# Mutating an antibody Fv against a KTSC domain-containing protein

The target is a KTSC domain-containing protein from Bacteroidota: METSPTFEIILSDITMVVTSHIVANDEVFRIEFSDKRPALVVHEALGGNRPFWTSIPQGRQKEAEFFGARIAEYLKNK

The starting Fv, numbered sequentially along each chain, is: VH: QVQLQESGPGLVQPSQSLSITCTVSGFSLSDYIVHWVRQSPGKGLEWLGVIYTSGNTRYNAAFISRLSISKDNSKSQVFFKMNSLQTNDTAIYFCVRDSDGGTYFDYWGQGTLVTVSA VL: DVLMTQTPLSLPVSLGDQASISCRSSQTLLDLDGNNSLEWYLQKPGQSPKLLIYKASNRASGVPDRFSGSGSGTDFTLKISRVEAADLGVYYCFQRLQYPLTFGGGTKLEIK

In silico complex, binder last:
Amino acid sequence: METSPTFEIILSDITMVVTSHIVANDEVFRIEFSDKRPALVVHEALGGNRPFWTSIPQGRQKEAEFFGARIAEYLKNK
Amino acid sequence: QVQLQESGPGLVQPSQSLSITCTVSGFSLSDYIVHWVRQSPGKGLEWLGVIYTSGNTRYNAAFISRLSISKDNSKSQVFFKMNSLQTNDTAIYFCVRDSDGGTYFDYWGQGTLVTVSA
Amino acid sequence: DVLMTQTPLSLPVSLGDQASISCRSSQTLLDLDGNNSLEWYLQKPGQSPKLLIYKASNRASGVPDRFSGSGSGTDFTLKISRVEAADLGVYYCFQRLQYPLTFGGGTKLEIK
């Protein structure tokens, strides 16, 4: 629906190129990686305890937790 | 080797609660997420919910009012609790490991049959 | 919820025949990267389901090449080129793109 900004997050050994999308009323983030690993789609889900990051489709949980946190930090400081 | 094994009560009366323990070996619950799936004659395979490495959970909306999943990483156990059982909750209940990076269910427990009968 | 519809419900075959099983989803299973979030599982009698195919067309480790998955978007097919006795059981398709994660109703492959 809506155009969303593309931004970069530079980590010590990789760069993330992040694009925001709206899917089924949820904001999701698609990440392309400078190290050529497969692109990753993450979103912040609401769990029983607190919000947490997970992948869409389900299956790349550790990456979603790590890179999602970097997205959250970027957005908070922007 | 990776194993998951469910242990449950077998027989439950209507309106009672169900508790199942999934004991895992060959991997750490701090590294992998675990799903719960059940199989019944009326509904086939149904996804019930998931517990993430952080301990956060997500539930199928049809069950969210009566389902609780928790875990103890140090004991290698995942706990499944469902309240207010009825006869249509009779099913085989599975705990299932999600692959990390592979995007599929790579290991299933053997399943435990739970019968809800007066 | 994404409804997963399998046909047929029961598929009687002779050994050595080709079998073809259909799975349709009520919504596209194509993710943002162009991958189809569709899996096939086989449950043999008395056993837990086991993975056959992931991302619509990729065979899991140890799965014979007589199993092939195809399709995209909302229409998917599992083919078994030469059915063996070890292939008997119930086949399920499964989607993990949207919550709740959902299974198809199953297709029972049986020898007539």
């Amino acid at each position: 629906m809506e155009t969303s900004p593309t931004f970069e997050i530079i980590l010590s050994d990789i760069t993330m190129v992040v694009t925001s999308h709206i899917v089924a009323n949820d904001e999701v983030f698609r990440i392309e990686f400078s190290d050529k690993r497969p692109a990753l789609v993450v979103h912040e889900a609401l769990g029983g305890n607190r919000p947490f990051w997970t992948s869409i489709p389900q299956g790349r949980q550790k990456e979603a937790e790590f890179f999602g946190a970097r997205i959250a930090e970027y957005l908070k400081n922007k | 080797q990776v194993q998951l094994q469910e242990s449950g009560p077998g027989l439950v009366q209507p309106s009672q609660s169900l508790s199942i323990t999934c004991t895992v070996s060959g991997f750490s619950l701090s590294d992998y997420i675990v799903h719960w799936v059940r199989q019944s004659p009326g509904k086939g395979l149904e996804w019930l919910g998931v517990i993430y490495t952080s301990g956060n959970t997500r539930y199928n909306a049809a069950f969210i009012s009566r389902l609780s999943i928790s875990k103890d990483n140090s004991k290698s156990q995942v706990f499944f609790k469902m309240n207010s059982l009825q006869t249509n909750d009779t099913a085989i209940y599975f705990c299932v490991r999600d692959s990390d990076g592979g995007t599929y269910f790579d290991y299933w427990g053997q399943g435990t049959l739970v019968t809800v009968s007066a | 919820d994404v409804l997963m519809t399998q046909t047929p419900l029961s598929l009687p075959v002779s050994l050595g025949d080709q079998a073809s099983i259909s799975c349709r989803s009520s919504q596209t299973l194509l993710d943002l990267d162009g991958n189809n979030s569709l899996e096939w599982y086989l449950q043999k009698p008395g056993q837990s389901p086991k993975l056959l195919i992931y991302k619509a067309s990729n065979r899991a480790s140890g799965v014979p090449d007589r199993f092939s998955g195809s399709g995209s978007g909302t229409d998917f097919t599992l083919k078994i080129s030469r059915v063996e006795a070890a292939d008997l059981g119930v086949y399920y398709c499964f989607q993990r793109l949207q919550y709740p994660l959902t299974f198809g109703g199953g297709t029972k492959l049986e020898i007539k």

All structures and binding effects described here are computed, not measured.

## Heavy-chain I33D

Would you expect heavy-chain I33D to destabilise the complex?

No, the complex is predicted to be stabilised, and this variant becomes the parent. In CDR-H1, isoleucine rests against target Q58 and Q61, whereas aspartate only grazes G59 and Q61. Nearby, heavy-chain S54 and N56 take over from T53 in hydrogen bonding to target E65, and light-chain L101 meets target Q58. The benefit may come from letting these neighbours settle differently.

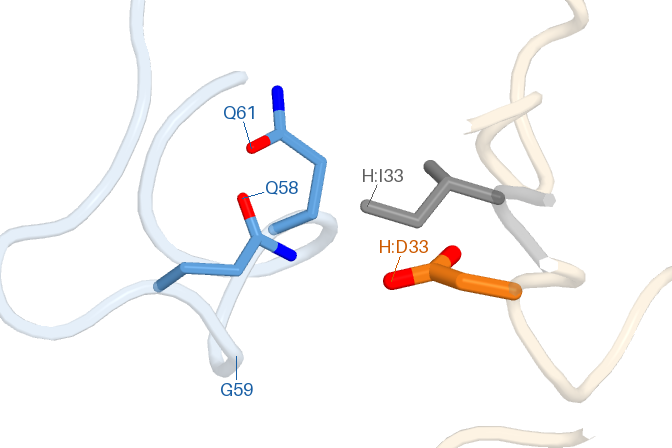
Heavy-chain I33D, with the old side chain in gray, the new one in orange, and target Q58, G59 and Q61 in blue. The close-ups each come from a single predicted structure, whose polar contacts are dashed; some don't hold up in repeat predictions, and the text doesn't count them.

## Light-chain D31E

Compared with the parent, does light-chain D31E have improved binding?

No, predicted binding declines sharply. Either acid lies against target P57 from CDR-L1, but with glutamate, light-chain S37 loses its contact with that proline. Since the charge is unchanged, the extra length may disturb the fit, although the contacts hardly explain so large a loss.

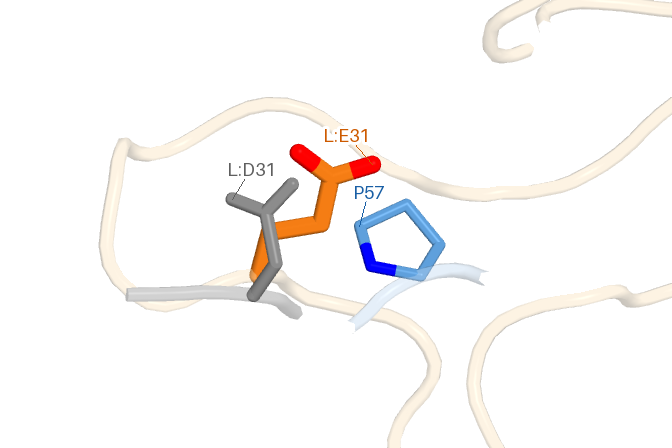
Light-chain D31E beside target P57.

## Heavy-chain D33N

Is heavy-chain D33N better than the parent, worse, or tied?

It is predicted to be worse. Like aspartate, asparagine only skims the target. Around target Q58, however, hydrogen bonds from heavy-chain Y52 and the light-chain R96 side chain disappear, while one from heavy-chain D98 forms. The acid may matter indirectly, by organising its neighbours.

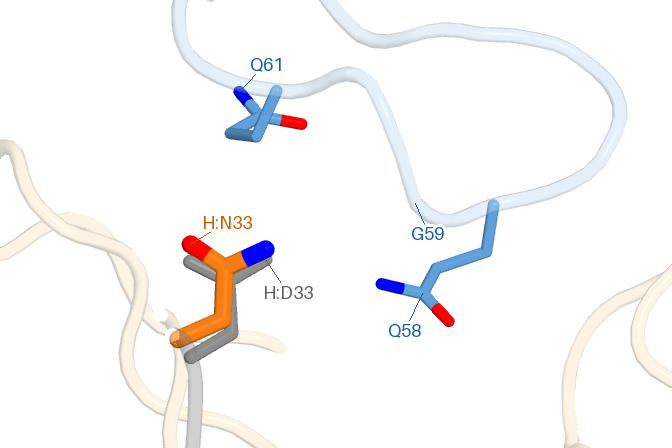
Heavy-chain D33N with target Q58, G59 and Q61.

## Heavy-chain T53Y

Does heavy-chain T53Y improve complementarity at the interface?

Yes, modelled binding improves greatly, and the mutation is carried forward with I33D. Threonine in CDR-H2 scarcely reaches target K62. Tyrosine lies along Q61, K62 and E65 of the target helix and hydrogen bonds to E65, while the heavy-chain D31 backbone gains a bond to target K62. A broad ring with a polar tip seems well suited to covering these long polar side chains.

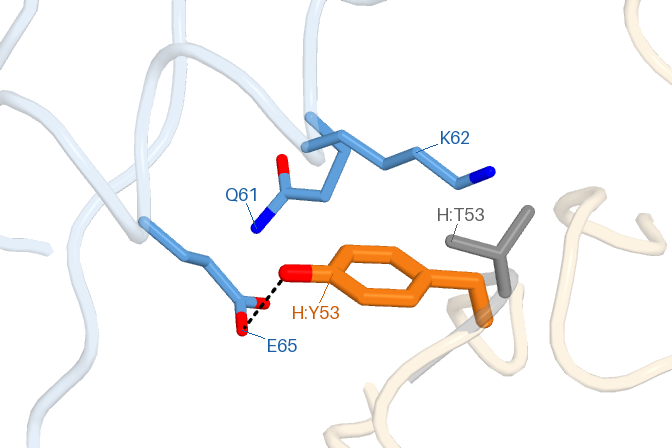
Heavy-chain T53Y with target Q61, K62 and E65.

## Light-chain L97M

Is light-chain L97M good or bad for binding?

It is predicted to be bad. Leucine in CDR-L3 sits against target P57, and methionine keeps that contact while also reaching I56. The contacts do not explain the decline, though holding a more flexible side chain in place may carry a cost.

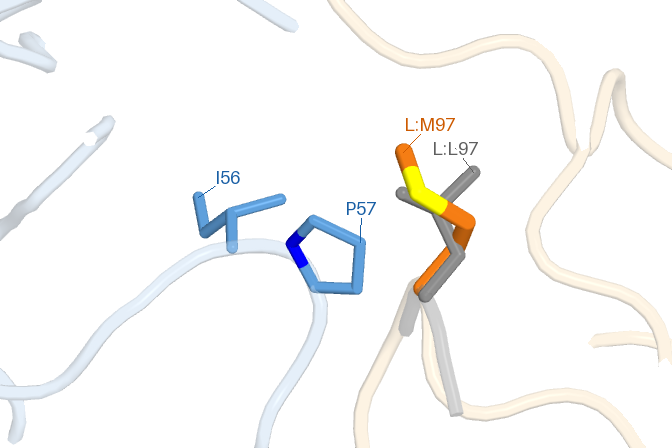
Light-chain L97M near target I56 and P57.

## Heavy-chain S54M

What consequence does heavy-chain S54M have for binding?

Computed binding becomes much weaker. Serine in CDR-H2 hydrogen bonds to target E65. Methionine touches target F52 and E65 but cannot replace that bond, and heavy-chain Y53 and N56 lose their bonds to E65 too. Nonpolar contact is probably poor compensation for depriving a carboxylate of its partners.

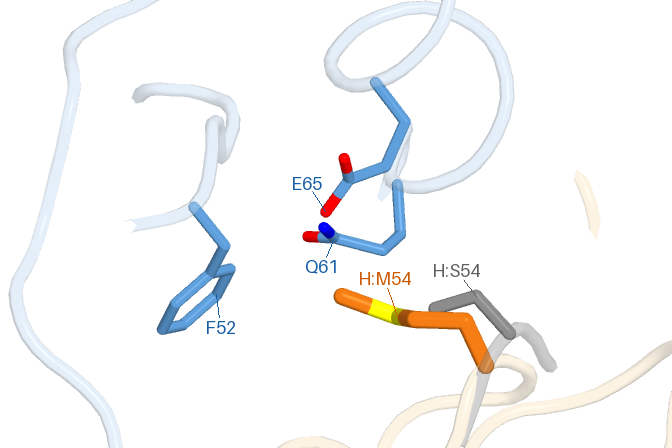
Heavy-chain S54M with target F52, Q61 and E65.

## Heavy-chain S54D

Would you expect heavy-chain S54D to destabilise the complex?

Yes, strong destabilisation is predicted. Aspartate replaces the hydroxyl that bonds to target E65 with a negative charge close to that acid, and the bond from heavy-chain Y53 to E65 is also lost. Repulsion probably contributes. Together with S54M, this suggests that the position needs a small hydrogen-bond donor.

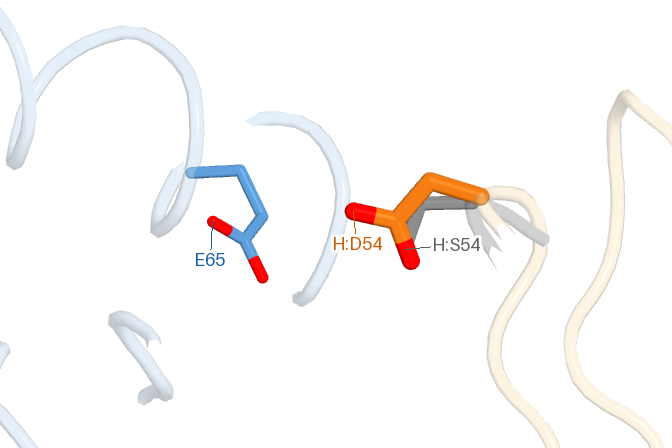
Heavy-chain S54D beside target E65.

## Light-chain R96L

Does light-chain R96L bind better than the parent?

No, modelled binding declines. Leucine in CDR-L3 still touches target Q58 and preserves the backbone-to-backbone bond with it. It cannot supply the hydrogen bond that arginine's side chain gives to the Q58 backbone. That loss may outweigh a new backbone bond between heavy-chain G102 and target G59.

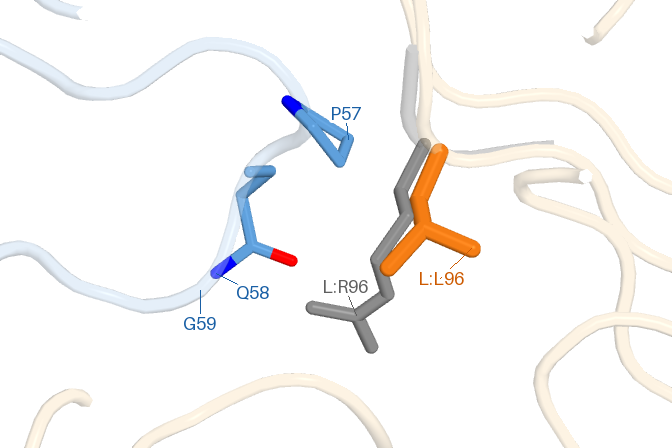
Light-chain R96L with target P57, Q58 and G59.

## Heavy-chain G101Q

Is heavy-chain G101Q better, worse, or a tie?

The prediction is a tie, so the parent stays. Glycine in CDR-H3 lies at the fringe of target G59 and R60, and glutamine adds only a glancing approach to E63. There appears to be room for a side chain, but this one finds no firm partner.

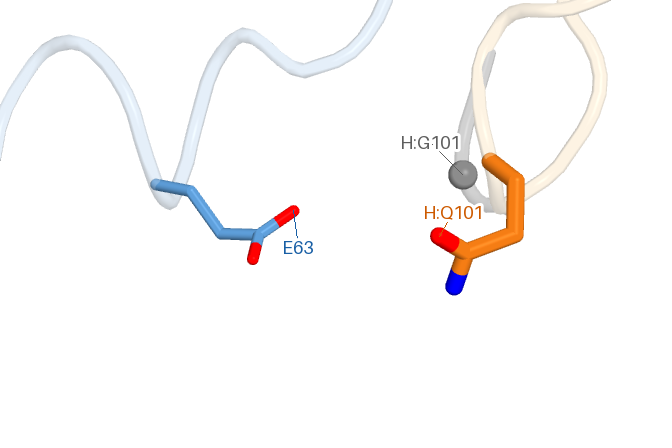
Heavy-chain G101Q with target E63.

## Light-chain R96Y

Does light-chain R96Y improve the fit to the target?

No, predicted binding worsens. Tyrosine leans on target P57 and keeps the main-chain bond to Q58, but gives up arginine's side-chain bond and packing there. Light-chain S37 also parts from target P57, and heavy-chain R58 from target F52. As with leucine, the missing bond to the target backbone is a plausible cause.

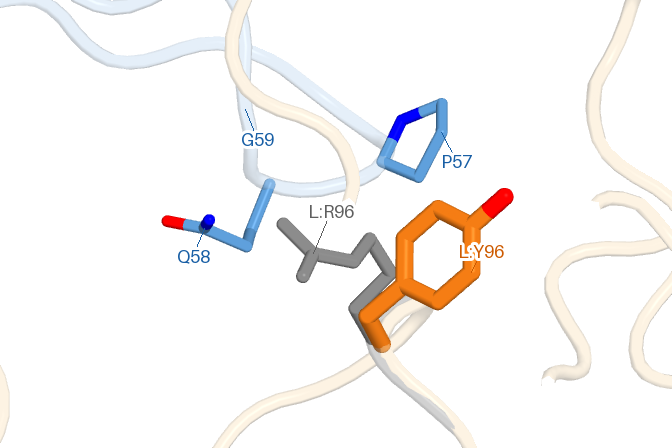
Light-chain R96Y with target P57, Q58 and G59.

## Light-chain D31N

Is light-chain D31N good or bad for binding?

It is bad for predicted binding. Aspartate rests on target P57, whereas asparagine shifts to I56 and hydrogen bonds to its backbone. Light-chain L97 likewise moves from target P57 to I56. Target R30 gains a bond to the light-chain L32 backbone but loses its salt bridge with light-chain D33. Taken with D31E, this suggests that both the length and the charge of aspartate help position the loop.

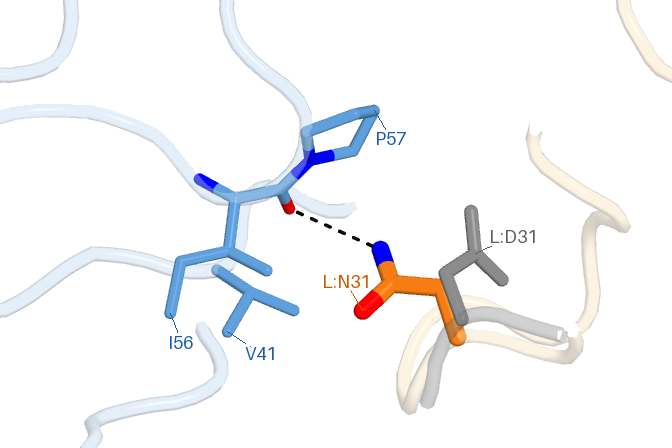
Light-chain D31N with target V41, I56 and P57.

## Heavy-chain R58Y

What does heavy-chain R58Y do to binding?

Predicted binding becomes stronger, and the mutation joins I33D and T53Y in the parent. Arginine in CDR-H2 contacts only target F52, while tyrosine also covers A45, L46 and G47. An aromatic ring probably suits this nonpolar patch better than a charged group. New hydrogen bonds also link light-chain Y99 to target Q58 and heavy-chain G102 to target G59.

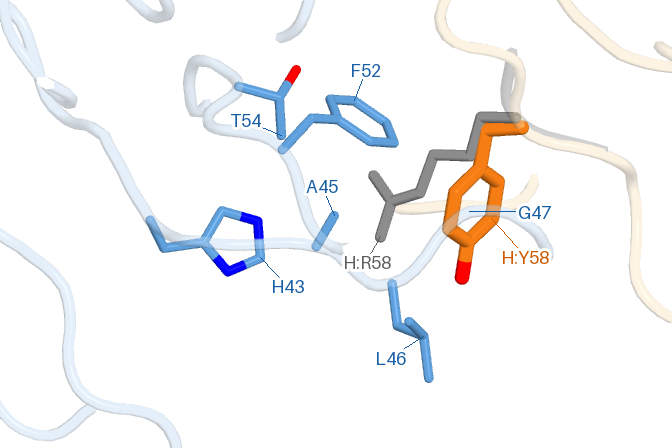
Heavy-chain R58Y with target H43, A45, L46, G47, F52 and T54.

## Heavy-chain Y52F

Would you expect heavy-chain Y52F to destabilise the complex?

Yes, the modelled complex is far less stable. The CDR-H2 ring still nestles against target F52 and Q61, but without its hydroxyl it cannot bond to target Q58. Other hydrogen bonds around Q58 rearrange, and heavy-chain Y58 withdraws from target A45 and L46. The hydroxyl seems to help align the wider interface.

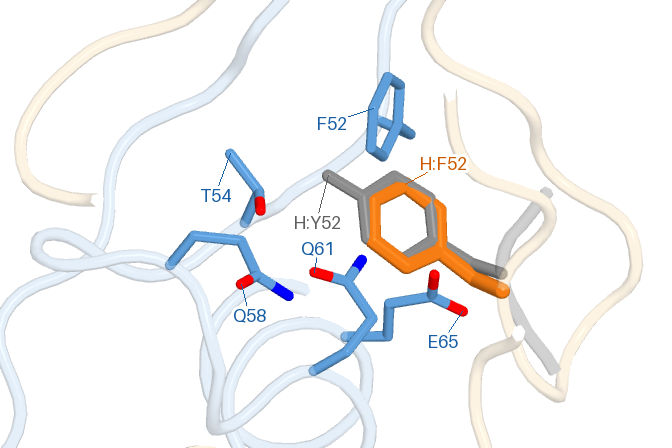
Heavy-chain Y52F with target F52, T54, Q58, Q61 and E65.

## Heavy-chain D31N

Compared with the parent, does heavy-chain D31N have improved binding?

No, computed binding is on a par, and the parent is retained. In CDR-H1, a salt bridge to target K62 gives way to a hydrogen bond, while the backbone bond to K62 persists. A neutral polar partner apparently serves this lysine about as well as an acid.

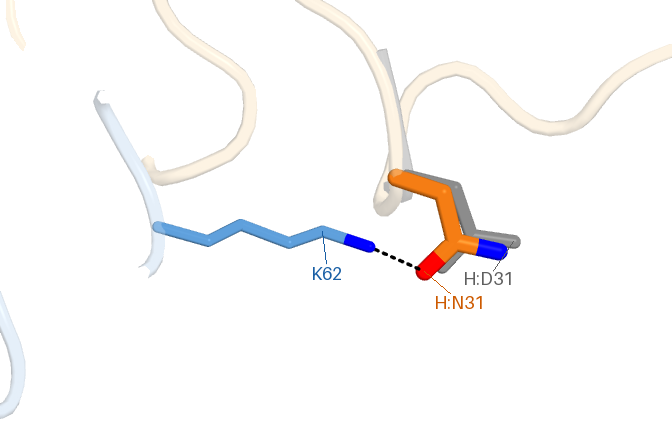
Heavy-chain D31N beside target K62.

## Light-chain S37Y

Is light-chain S37Y better than the parent, worse, or tied?

It is predicted to be far worse. Serine in CDR-L1 sits against target P57. The tyrosine variant cannot be placed reliably on the target, so its contacts are unknown. The ring may simply be too bulky for the space.

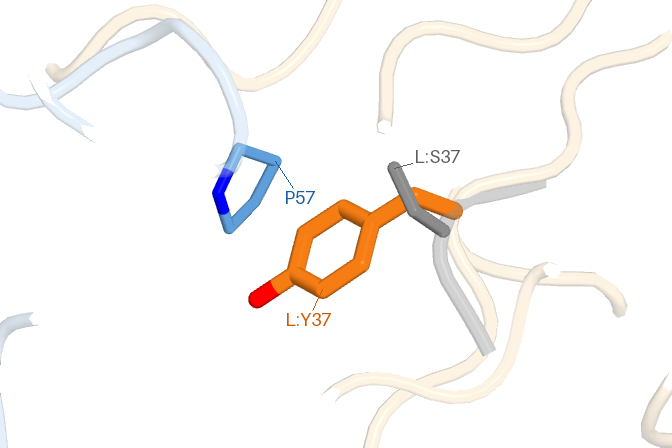
Light-chain S37Y with target P57.

## Heavy-chain Y58H

Does heavy-chain Y58H improve complementarity at the interface?

No, modelled binding worsens greatly. Histidine retains contact with target G47 and F52 but not A45 or L46. Heavy-chain Y52 and light-chain Y99 also lose their hydrogen bonds to target Q58, which finds other partners. The smaller, more polar ring probably covers the nonpolar patch poorly, with effects that spread to its neighbours.

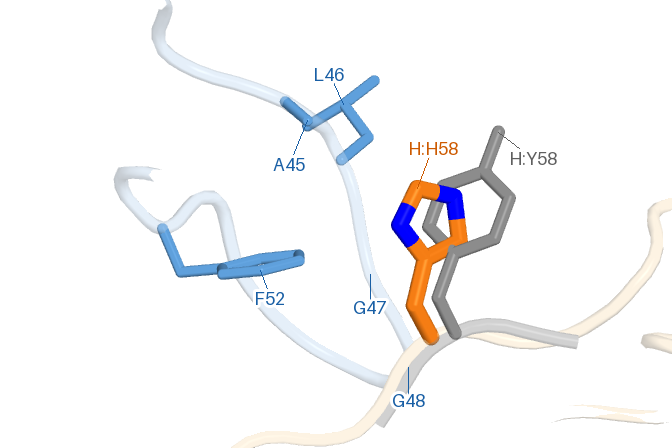
Heavy-chain Y58H with target A45, L46, G47, G48 and F52.

## Heavy-chain D33E

Is heavy-chain D33E good or bad for binding?

It is predicted to be very bad. Glutamate presses against target Q61, which aspartate merely brushes. Hydrogen bonds from the heavy-chain D31 backbone to target K62 and from heavy-chain N56 to target E65 are lost. Like the original isoleucine, glutamate may take up room that the interface needs to settle.

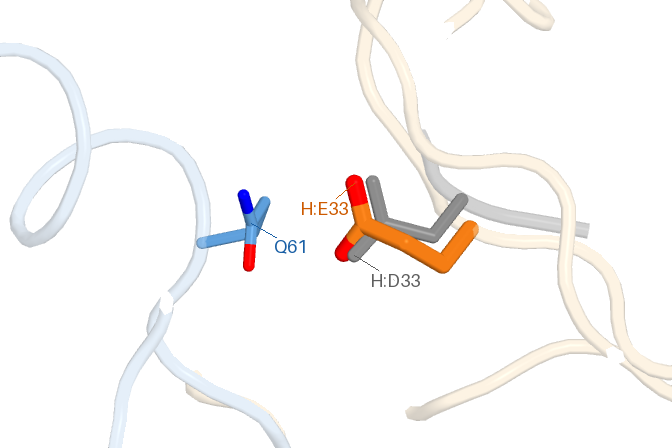
Heavy-chain D33E beside target Q61.

## Heavy-chain G102E

What consequence does heavy-chain G102E have for binding?

Essentially none is predicted, and the mutation is not kept. Glycine in CDR-H3 makes a backbone bond to target G59, whereas glutamate has no lasting target contact. Heavy-chain G101 takes over the bond and heavy-chain T103 moves against target G59, which may offset the loss.

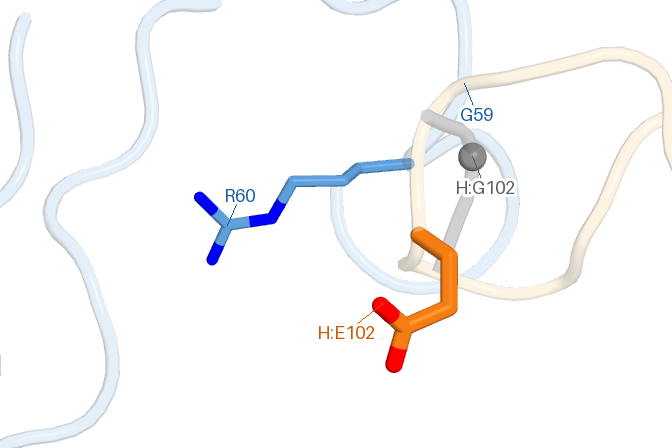
Heavy-chain G102E with target G59 and R60.

## What the target wants from a binder

The best design carries heavy-chain I33D, T53Y and R58Y. It has a confidently modelled interface and is predicted to bind far better than the starting Fv.

Its sequence is: VH: QVQLQESGPGLVQPSQSLSITCTVSGFSLSDYDVHWVRQSPGKGLEWLGVIYYSGNTYYNAAFISRLSISKDNSKSQVFFKMNSLQTNDTAIYFCVRDSDGGTYFDYWGQGTLVTVSA VL: DVLMTQTPLSLPVSLGDQASISCRSSQTLLDLDGNNSLEWYLQKPGQSPKLLIYKASNRASGVPDRFSGSGSGTDFTLKISRVEAADLGVYYCFQRLQYPLTFGGGTKLEIK

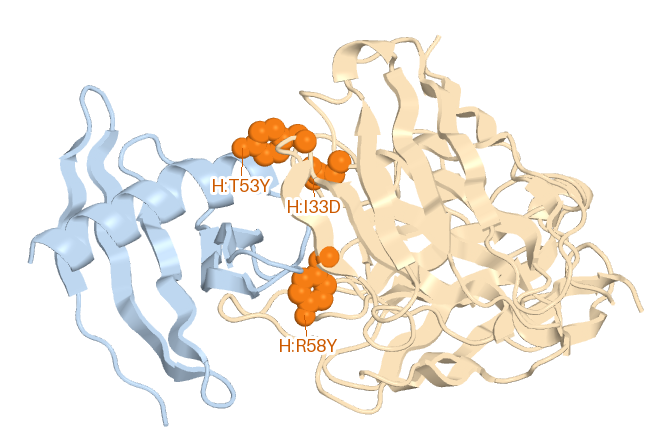
The whole final complex, with the target in pale blue, the binder in pale orange, and the side chains from heavy-chain I33D, T53Y and R58Y as orange spheres.

The predictions favor tyrosines across CDR-H2. Heavy-chain Y52 meets target F52 and Q61 and needs its hydroxyl for Q58, heavy-chain Y53 covers the target helix, and heavy-chain Y58 spans target A45 to G47 and F52. Target E65 is best served by hydrogen-bond donors at heavy-chain 53, 54 and 56. At heavy-chain 33, a short acid is preferred even though it hardly contacts the target.

Around target P57 and Q58, the predictions favor the original light-chain residues: aspartate at 31, a small serine at 37, arginine at 96 to bond with the target backbone, and leucine at 97. Light-chain D33 pairs with target R30, and light-chain L32, Y99 and L101 add contacts, though none of these is tested by mutation.

The changes to avoid are an acid or a nonpolar side chain at heavy-chain 54, extra bulk at heavy-chain 33 or light-chain 31 and 37, neutralising heavy-chain D33 or light-chain D31, and trimming the tyrosines at heavy-chain 52 and 58. Heavy-chain 31, 101 and 102 tolerate the mutations tried, with no predicted gain.